Single and Paired Edits in a Nanobody Against a YjbQ Family Protein

The target was a YjbQ family protein; the sequence used may be one domain of it.
Target sequence: MKVFTRELRFSTEGEIDLVDITHEVERIVEESGVQNGQVLVFVPGATGAIITIEHESGLLEDFKRALKELIPKGAGYLHDRIDDNAHSHLRASLLGASECFPVVDGRLVRGTWQQIFFVELDVRPRHRRVVVQVIGE
The binder was a nanobody of 119 residues.
Starting nanobody sequence: QVQLVESGGGLVQAGGSLRLSCAASGSIFSISGMGWYRQAPGKQRELVATIYDYLSPRYADSVKGRFTISRDNAKNTVYLQMNSLKPEDTAVYYCRHVNFGDDGDYEYWGQGTQVTVSS

Predicted structure:
């Protein structure tokens, strides 16, 4: 049983910045030497999320629009008595902080149109870390 | 400390080209996270392009296909090739670098170089 861990580090441009990390996760799986197991992609932060979505500009804009409609900024949230980003936290919680993918025969398993994205949900630009951990044989 | 030295700005006619350079010196681990931002008068500073070790370069939508960021690791230098320039590209261009550290991320900025695109 191997455990292989790397971090991706990058800057984001604020709310809602979508960063395609698919290729980098695939590279880390390859570097790990794990043939059969799984890969965890995790953001250690309350206002970031990991999703899969097709990397197509129209769909990415549709995603942002849908998220804003579902959880609007400033909808009377009680957390906004403390900070200005309750919607950022709620959106992150709904989307989720991680994704997990099978590793089979040394490859990350995903659909052709399932790109792996980090989602910046905070109201301001941030410097982010995404943990990529591969476990297996 | 990291110091950033920019060069290559100037006046150019619409449709022309310029190449910006930014050389980094001092306590730098890699040039991952180095790139360019710009600020036009009365506007907020915006991303133009950033290069990373393990992430594809990021570009603003307004410059995709016209601008290309590249690197020379031996010189700790990034370049911005700007083609098909438009009057809208007129701005002060700032080099920015982020040292991603275990005890914090440190952001460094150059003094800026003026790019003016005349119609």
């Amino acid at each position: 049983m191997k455990v292989f861990t790397r971090e991706l580090r990058f800057s984001t441009e604020g709310e809602i910045d979508l960063v395609d990390i698919t290729h980098e996760v695939e590279r880390i799986v390859e570097e790990s030497g794990v043939q059969n197991g799984q890969v965890l992609v995790f953001v250690p932060g309350a206002t970031g999320a990991i999703i899969t979505i097709e990397h197509e500009s129209g769909l990415l804009e549709d995603f942002k629009r849908a998220l804003k409609e579902l959880i609007p900024k400033g909808a009377g949230y009680l957390h906004d008595r403390i900070d200005d980003n309750a919607h950022s936290h709620l959106r992150a919680s709904l989307l989720g902080a991680s994704e997990c993918f099978p590793v089979v025969d040394g490859r990350l398993v995903r659909g052709t149109w399932q790109q792996i994205f980090f989602v910046e949900l905070d109201v301001r630009p941030r410097h982010r870390r995404v943990v990529v951990q591969v476990i297996g044989e | 400390q990291v110091q950033l030295v920019e060069s290559g700005g100037g006046l150019v006619q619409a449709g022309g080209s310029l190449r910006l350079s930014c050389a980094a010196s001092g306590s730098i681990f890699s040039i991952s996270g180095m790139g360019w931002y710009r600020q036009a008068p009365g506007k907020q500073r915006e991303l133009v392009a950033t290069i990373y070790d393990y992430l594809s370069p990021r570009y603003a939508d307004s410059v995709k296909g016209r601008f290309t960021i590249s690197r020379d690791n031996a010189k700790n230098t990034v370049y911005l090739q700007m083609n098909s320039l438009k009057p809208e590209d007129t701005a002060v261009y700032y080099c920015r670098h982020v040292n991603f550290g275990d005890d914090g991320d440190y952001e460094y900025w150059g003094q800026g170089t003026q790019v003016t695109v005349s119609s």

Structures and outcomes alike were computed, not measured: each verdict on binding rests on how the interface scored in a predicted structure. Residues are numbered sequentially along each chain.

The modelled site on the target combined a greasy patch, F10 with I21 and V19, with charged residues: R9, E13, D17 and E24. H127 lay at another part of the contact. In the starting nanobody, CDR2 covered the greasy patch through Y52 and L55, while R58 formed a salt bridge with D17. CDR3 placed F100 against R9 and F10, D102 in a salt bridge with R9, and V98 and D105 against H127. Framework residues Y37 and L47 met E13. Each design below was compared with the parent sequence, meaning the best design so far.

1. The first design carried Y54->F in CDR2. With Y54->F, the binder was predicted to bind the target much less tightly, so the parent sequence stayed as it was. Y54 had only grazed the target's L8, E24 and R27, and F54 was given no settled placement in the model. The edit removed a hydroxyl group and kept the ring, so the loss may reflect a greasier side chain beside the charged E24 and R27.

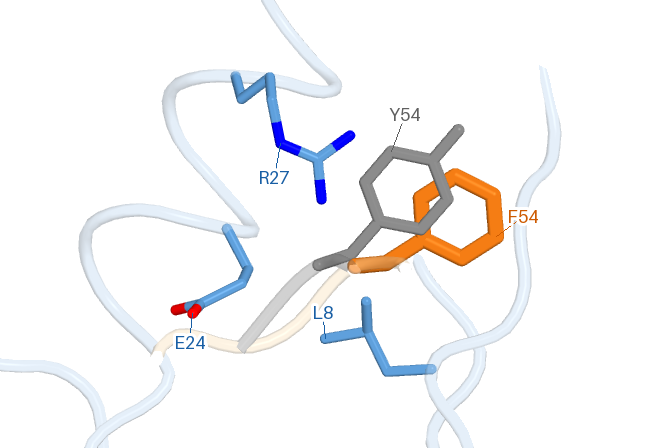
Close-up of Y54->F near target residues L8, E24 and R27, with the old side chain in gray, the new one in orange and the target's residues in blue. Here and below, any dashes link polar atoms that lie close in one sampled model; the text follows the consensus of the predictions, so the two can differ.

2. The next design carried G101->T in CDR3. Introducing G101->T was predicted to leave binding to the target about the same, and the edit was not carried forward. The backbone of G101 had hydrogen-bonded to the target's R9; the backbone of T101 did so with R129 instead. The binder's D105 also gained a salt bridge with R129. One plausible reading is that the new contacts made up for the lost one.

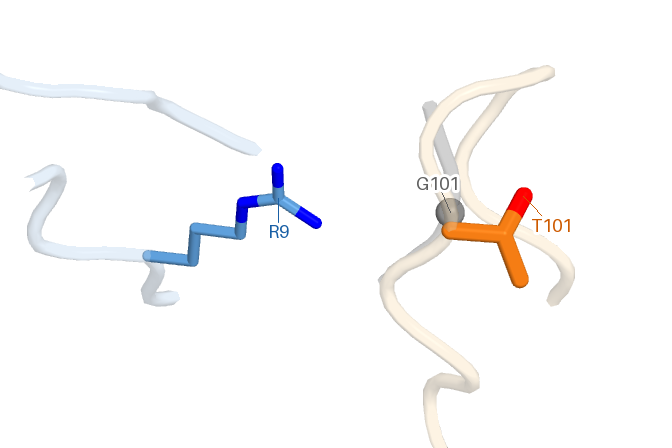
Close-up of G101->T in the binder, with target residue R9 drawn.

3. This design carried L55->I in CDR2. L55->I / the target: no appreciable effect predicted, and the parent sequence was kept. L55 had rested against the target's F10, I21 and E24; I55 kept F10 and E24 but lost I21. Both side chains are greasy and similar in size, which probably explains why so little changed.

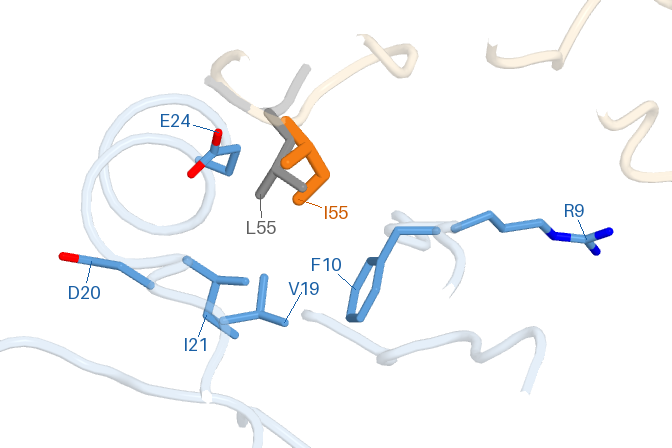
Close-up of L55->I, with target residues R9, F10, V19, D20, I21 and E24 drawn.

4. This design carried Y54->N, again in CDR2. Y54->N was evaluated for its effect on binding to the target, and the predicted call was strongly favorable; it became the new parent sequence. N54 still made only light contact, with the target's E7, L8, E24 and R27. Around it, I31 came to rest against R9, Y52 against S11, and the side chain of S56 hydrogen-bonded to E24. In exchange, R58 lost its hydrogen bond to the backbone of S11, and G101 and D102 lost their links to R9. The contacts therefore do not fully account for the size of the gain, though a small polar side chain may suit these charged surroundings better than a large ring.

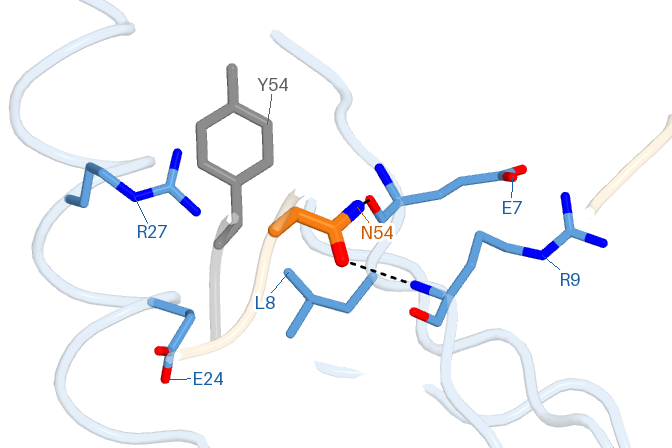
Close-up of Y54->N, with target residues E7, L8, R9, E24 and R27 drawn.

5. Two CDR2 edits were made together, L55->K/R58->Y. Entry note: the L55->K/R58->Y variant of this binder was predicted to bind the target far less tightly than the parent sequence, which was retained. L55 had rested against F10 and E24, while R58 had formed a salt bridge with D17 and lain against V19. Neither replacement was placed with confidence. Tyrosine cannot replace arginine's charge opposite D17, and lysine puts a charge near greasy F10; either could have contributed, and the pair does not separate them.

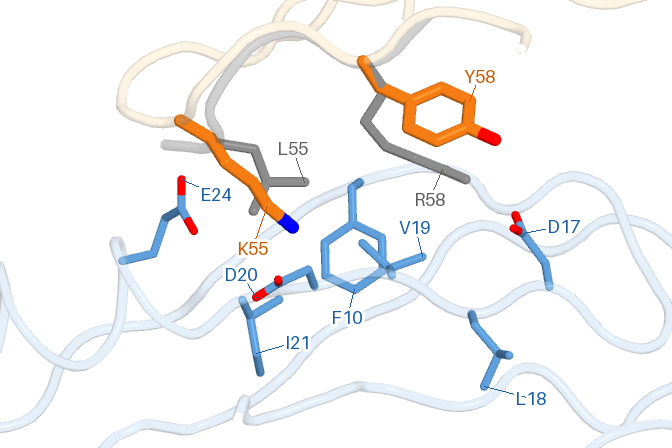
Close-up of L55->K/R58->Y, laid onto the earlier design's pose, with target residues F10, D17, L18, V19, D20, I21 and E24 drawn.

6. This design carried E107->D in CDR3. With E107->D, the binder was predicted to bind the target about as tightly as before, and the parent sequence was left unchanged. E107 had both hydrogen-bonded to the target's H127 and rested against it; D107 kept the hydrogen bond alone. Aspartate is shorter but carries the same negative charge, which may be why the exchange cost little.

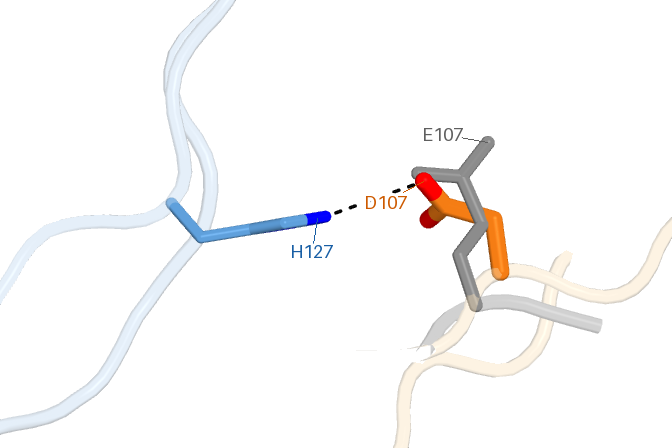
Close-up of E107->D, with target residue H127 drawn.

7. This design carried L55->Y in CDR2. Introducing L55->Y was predicted to lower binding to the target greatly, and the edit was dropped. L55 had lain against the target's F10 and E24, but Y55 had no reliable position in the model. A bulky, rigid ring may be too large for a place that accepted isoleucine in an earlier parent.

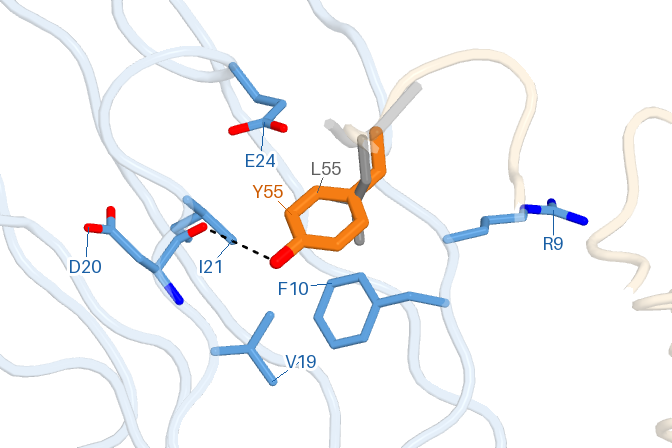
Close-up of L55->Y, with target residues R9, F10, V19, D20, I21 and E24 drawn.

8. This design carried F100->L in CDR3. F100->L / the target: strongly unfavorable, by prediction, and the parent sequence stood. F100 had covered the target's R9 and F10, whereas L100 could not be placed with confidence. Leucine is greasy too, but smaller and without a ring, so the aromatic surface was probably what mattered against F10 and the charged R9.

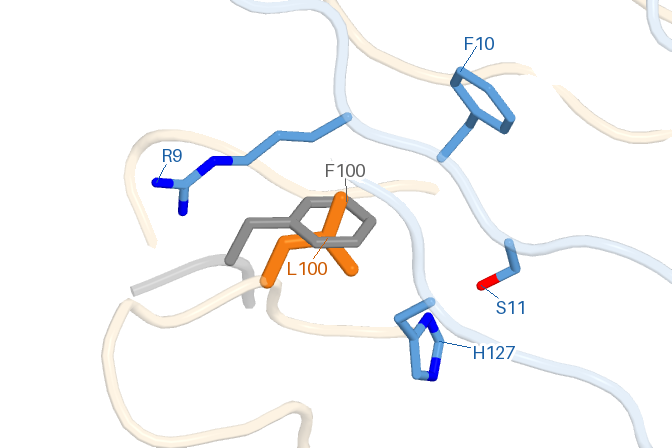
Close-up of F100->L, with target residues R9, F10, S11 and H127 drawn.

9. This design joined a CDR2 edit to a CDR3 edit, R58->S/V98->A. R58->S/V98->A was evaluated for its effect on binding to the target, and the predicted call was strongly unfavorable, so neither edit was kept. R58 had paired with D17 and touched V19; V98 had rested against H127. Both new side chains lacked a dependable placement. Serine has no charge to offer D17 and alanine has less greasy surface than valine, but the shares of the loss cannot be divided.

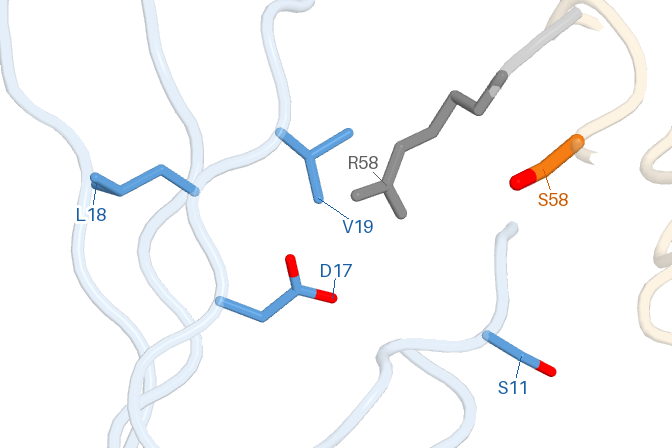
Close-up of R58->S, one of the two edits in this design, with target residues S11, D17, L18 and V19 drawn.

10. CDR2 and CDR3 were again edited together, as L55->A/V98->I. Entry note: the L55->A/V98->I variant of this binder was predicted to bind the target far less tightly than the parent sequence, which remained in place. L55 had covered F10 and E24, and V98 had met H127; neither new side chain was positioned with confidence. Alanine leaves much less greasy surface for F10, a likely contributor, though the effect of V98->I remains unknown.

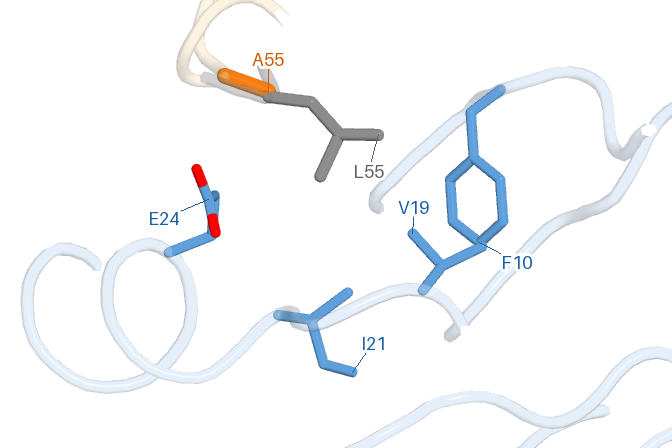
Close-up of L55->A, one of the two edits in this design, laid onto the earlier design's pose, with target residues F10, V19, I21 and E24 drawn.

11. This design carried N54->G in CDR2. With N54->G, the binder was predicted to bind the target less tightly, and N54 was kept. N54 had lightly touched E7, L8, E24 and R27. The backbone of G54 hydrogen-bonded to R27, and L55 gained contact with L8, but E107 lost its hydrogen bond to H127. Glycine has no side chain, so the loss of asparagine's polar group may have outweighed those gains.

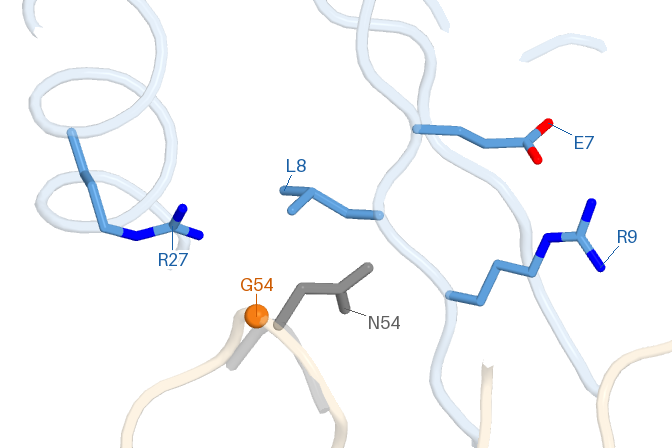
Close-up of N54->G, with target residues E7, L8, R9 and R27 drawn.

12. This design carried Y52->P in CDR2. Introducing Y52->P was predicted to lower binding to the target sharply, and the parent sequence was unchanged. Y52 had lain against the target's F10 and S11, and its side chain had hydrogen-bonded to the backbone of S11. P52 had no trustworthy position in the model. Proline offers neither an aromatic ring nor a hydroxyl group, so both kinds of contact were probably lost.

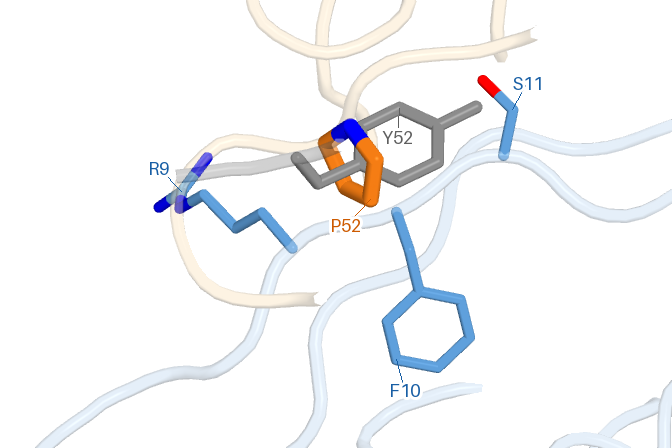
Close-up of Y52->P, with target residues R9, F10 and S11 drawn.

13. Two CDR2 edits were combined as Y52->T/L55->I. Y52->T/L55->I / the target: strongly unfavorable, by prediction, and neither edit was carried forward. T52 merely brushed R9 and F10, without Y52's hydrogen bond to the backbone of S11. I55 kept L55's contacts with F10 and E24, while E107 lost its hydrogen bond to H127. Because L55->I alone had changed little in an earlier parent, the missing tyrosine ring is the likelier cause, though that test was made before N54 was in place.

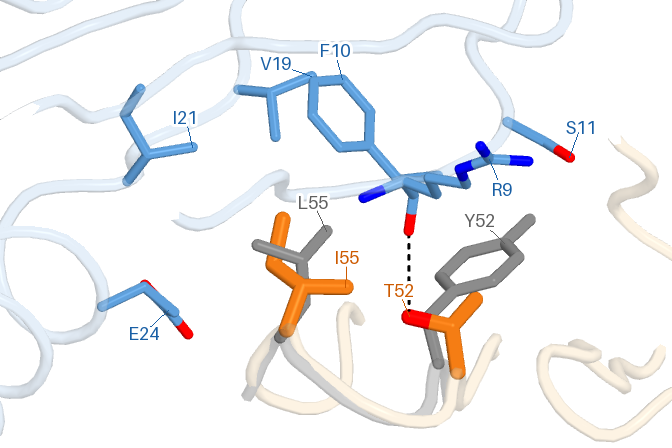
Close-up of Y52->T/L55->I, with target residues R9, F10, S11, V19, I21 and E24 drawn.

14. This design paired a CDR2 edit with a CDR3 edit, L55->M/E107->D. L55->M/E107->D was evaluated for its effect on binding to the target, and the predicted call was favorable; both edits entered the new parent sequence. M55 kept L55's contacts with F10 and E24 and added L8. D107 kept the hydrogen bond to H127 but not the broader contact. E107->D alone had made little difference in this same parent, so the gain more likely came from methionine, whose long, flexible, greasy side chain could reach further.

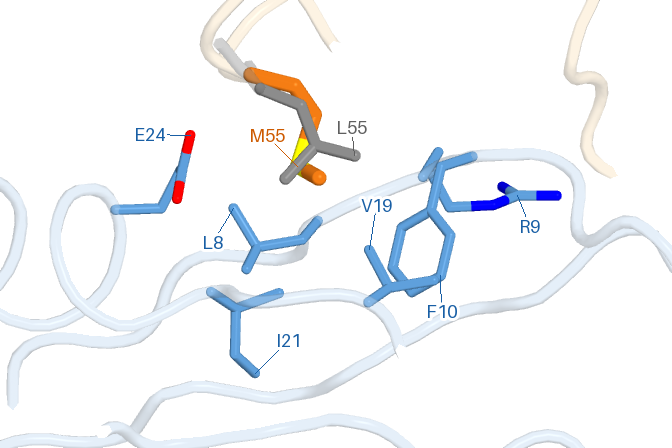
Close-up of L55->M, one of the two edits in this design, with target residues L8, R9, F10, V19, I21 and E24 drawn.

15. This design carried R58->Q in CDR2. Entry note: the R58->Q variant of this binder was predicted to bind the target far less tightly than the parent sequence, which was kept. The side chain of R58 had formed a salt bridge with D17 and a hydrogen bond to the backbone of L18. Q58 only skimmed D20, and elsewhere D105 lost its salt bridge with R9. Glutamine is polar but uncharged, so it could not replace the salt bridge to D17.

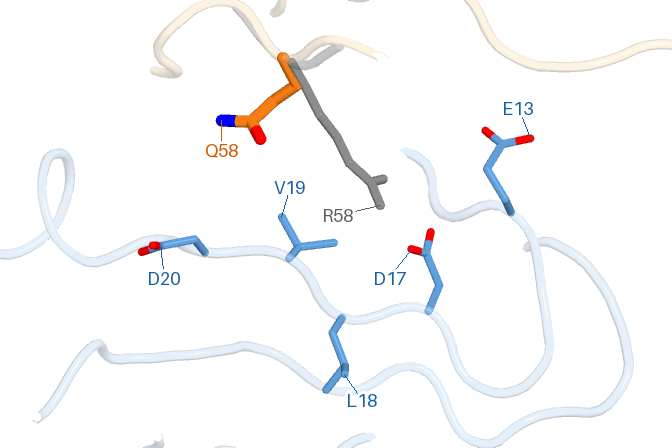
Close-up of R58->Q, with target residues E13, D17, L18, V19 and D20 drawn.

16. This design carried D107->R in CDR3. With D107->R, the binder was predicted to bind the target much less tightly, and D107 was retained. D107 had hydrogen-bonded to H127; R107 made only slight contact with P125. The binder's R96 gained a salt bridge with E13, but D105 lost its own with R9. The edit replaced a short acid with a long, positively charged side chain, which probably suits the place beside H127 poorly.

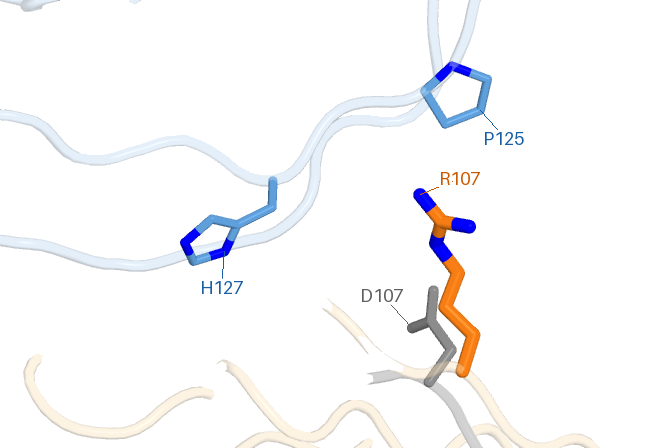
Close-up of D107->R, with target residues P125 and H127 drawn.

17. This design carried R96->H in CDR3. Introducing R96->H was predicted to lower binding to the target, and the parent sequence was not changed. R96 had made light contact with S11, E13 and H127, while H96 made no lasting contact. D105 exchanged its salt bridge with R9 for one with R129, and the backbone of G101 hydrogen-bonded to R129 as well. Histidine is shorter and less reliably charged than arginine, so it may serve less well near E13.

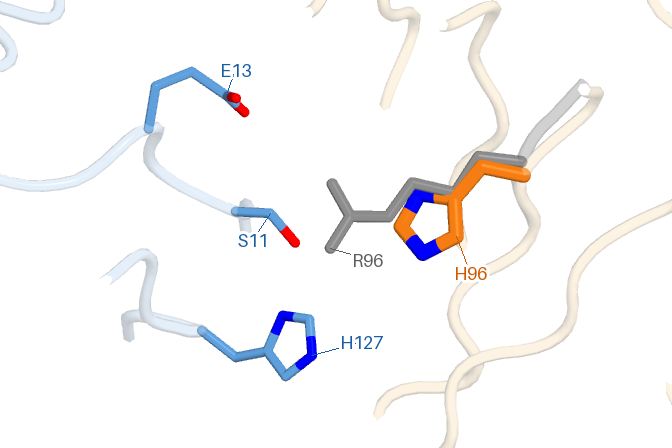
Close-up of R96->H, with target residues S11, E13 and H127 drawn.

The best design overall was the one from the fourteenth trial, which differed from the starting nanobody by Y54->N, L55->M and E107->D. It was predicted to bind far better than the start, with a confidently modelled interface.
Final nanobody sequence: QVQLVESGGGLVQAGGSLRLSCAASGSIFSISGMGWYRQAPGKQRELVATIYDNMSPRYADSVKGRFTISRDNAKNTVYLQMNSLKPEDTAVYYCRHVNFGDDGDYDYWGQGTQVTVSS

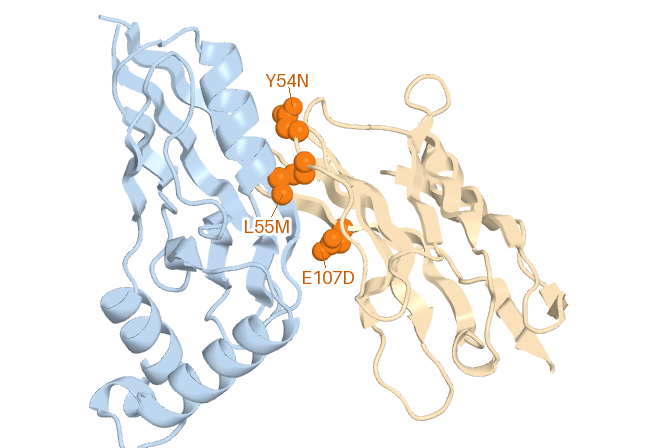
The whole final complex, with the target in pale blue, the binder in pale orange, and the side chains that differ from the start shown as orange spheres.

What this target wants from a binder, so far as the predictions show, is a greasy and aromatic surface over F10, framed by well-placed charges. At position 52 they favor tyrosine, which covers F10 and S11 and hydrogen-bonds to the backbone of S11; proline failed alone, and threonine failed in a pair. At 55 they favor a flexible, greasy side chain: methionine looked best, leucine and isoleucine were serviceable, and tyrosine was too much. Alanine and lysine also fared badly there, but only alongside other edits. At 100 they favor phenylalanine over leucine.

Charge matters most clearly at 58, where arginine pairs with D17. Neutral glutamine was costly by itself, and serine and tyrosine were each part of poor pairs. At 107 a short acid facing H127 is favored, with glutamate nearly equivalent and arginine to be avoided. Arginine at 96 is preferred to histidine. At 54, beside E24 and R27, small and polar asparagine was favored over tyrosine, phenylalanine and glycine, although its own contacts were light.

Other positions leave more doubt. Threonine at 101 was tolerated in the starting design. V98 meets H127, but it was changed only in pairs, so its own importance is unsettled. Y37 and L47, which meet E13, were never varied. The predictions therefore favor keeping the aromatic residues at 52 and 100 and the arginine at 58, and tuning the greasy reach at 55, while avoiding lost charge opposite D17 or reversed charge beside H127.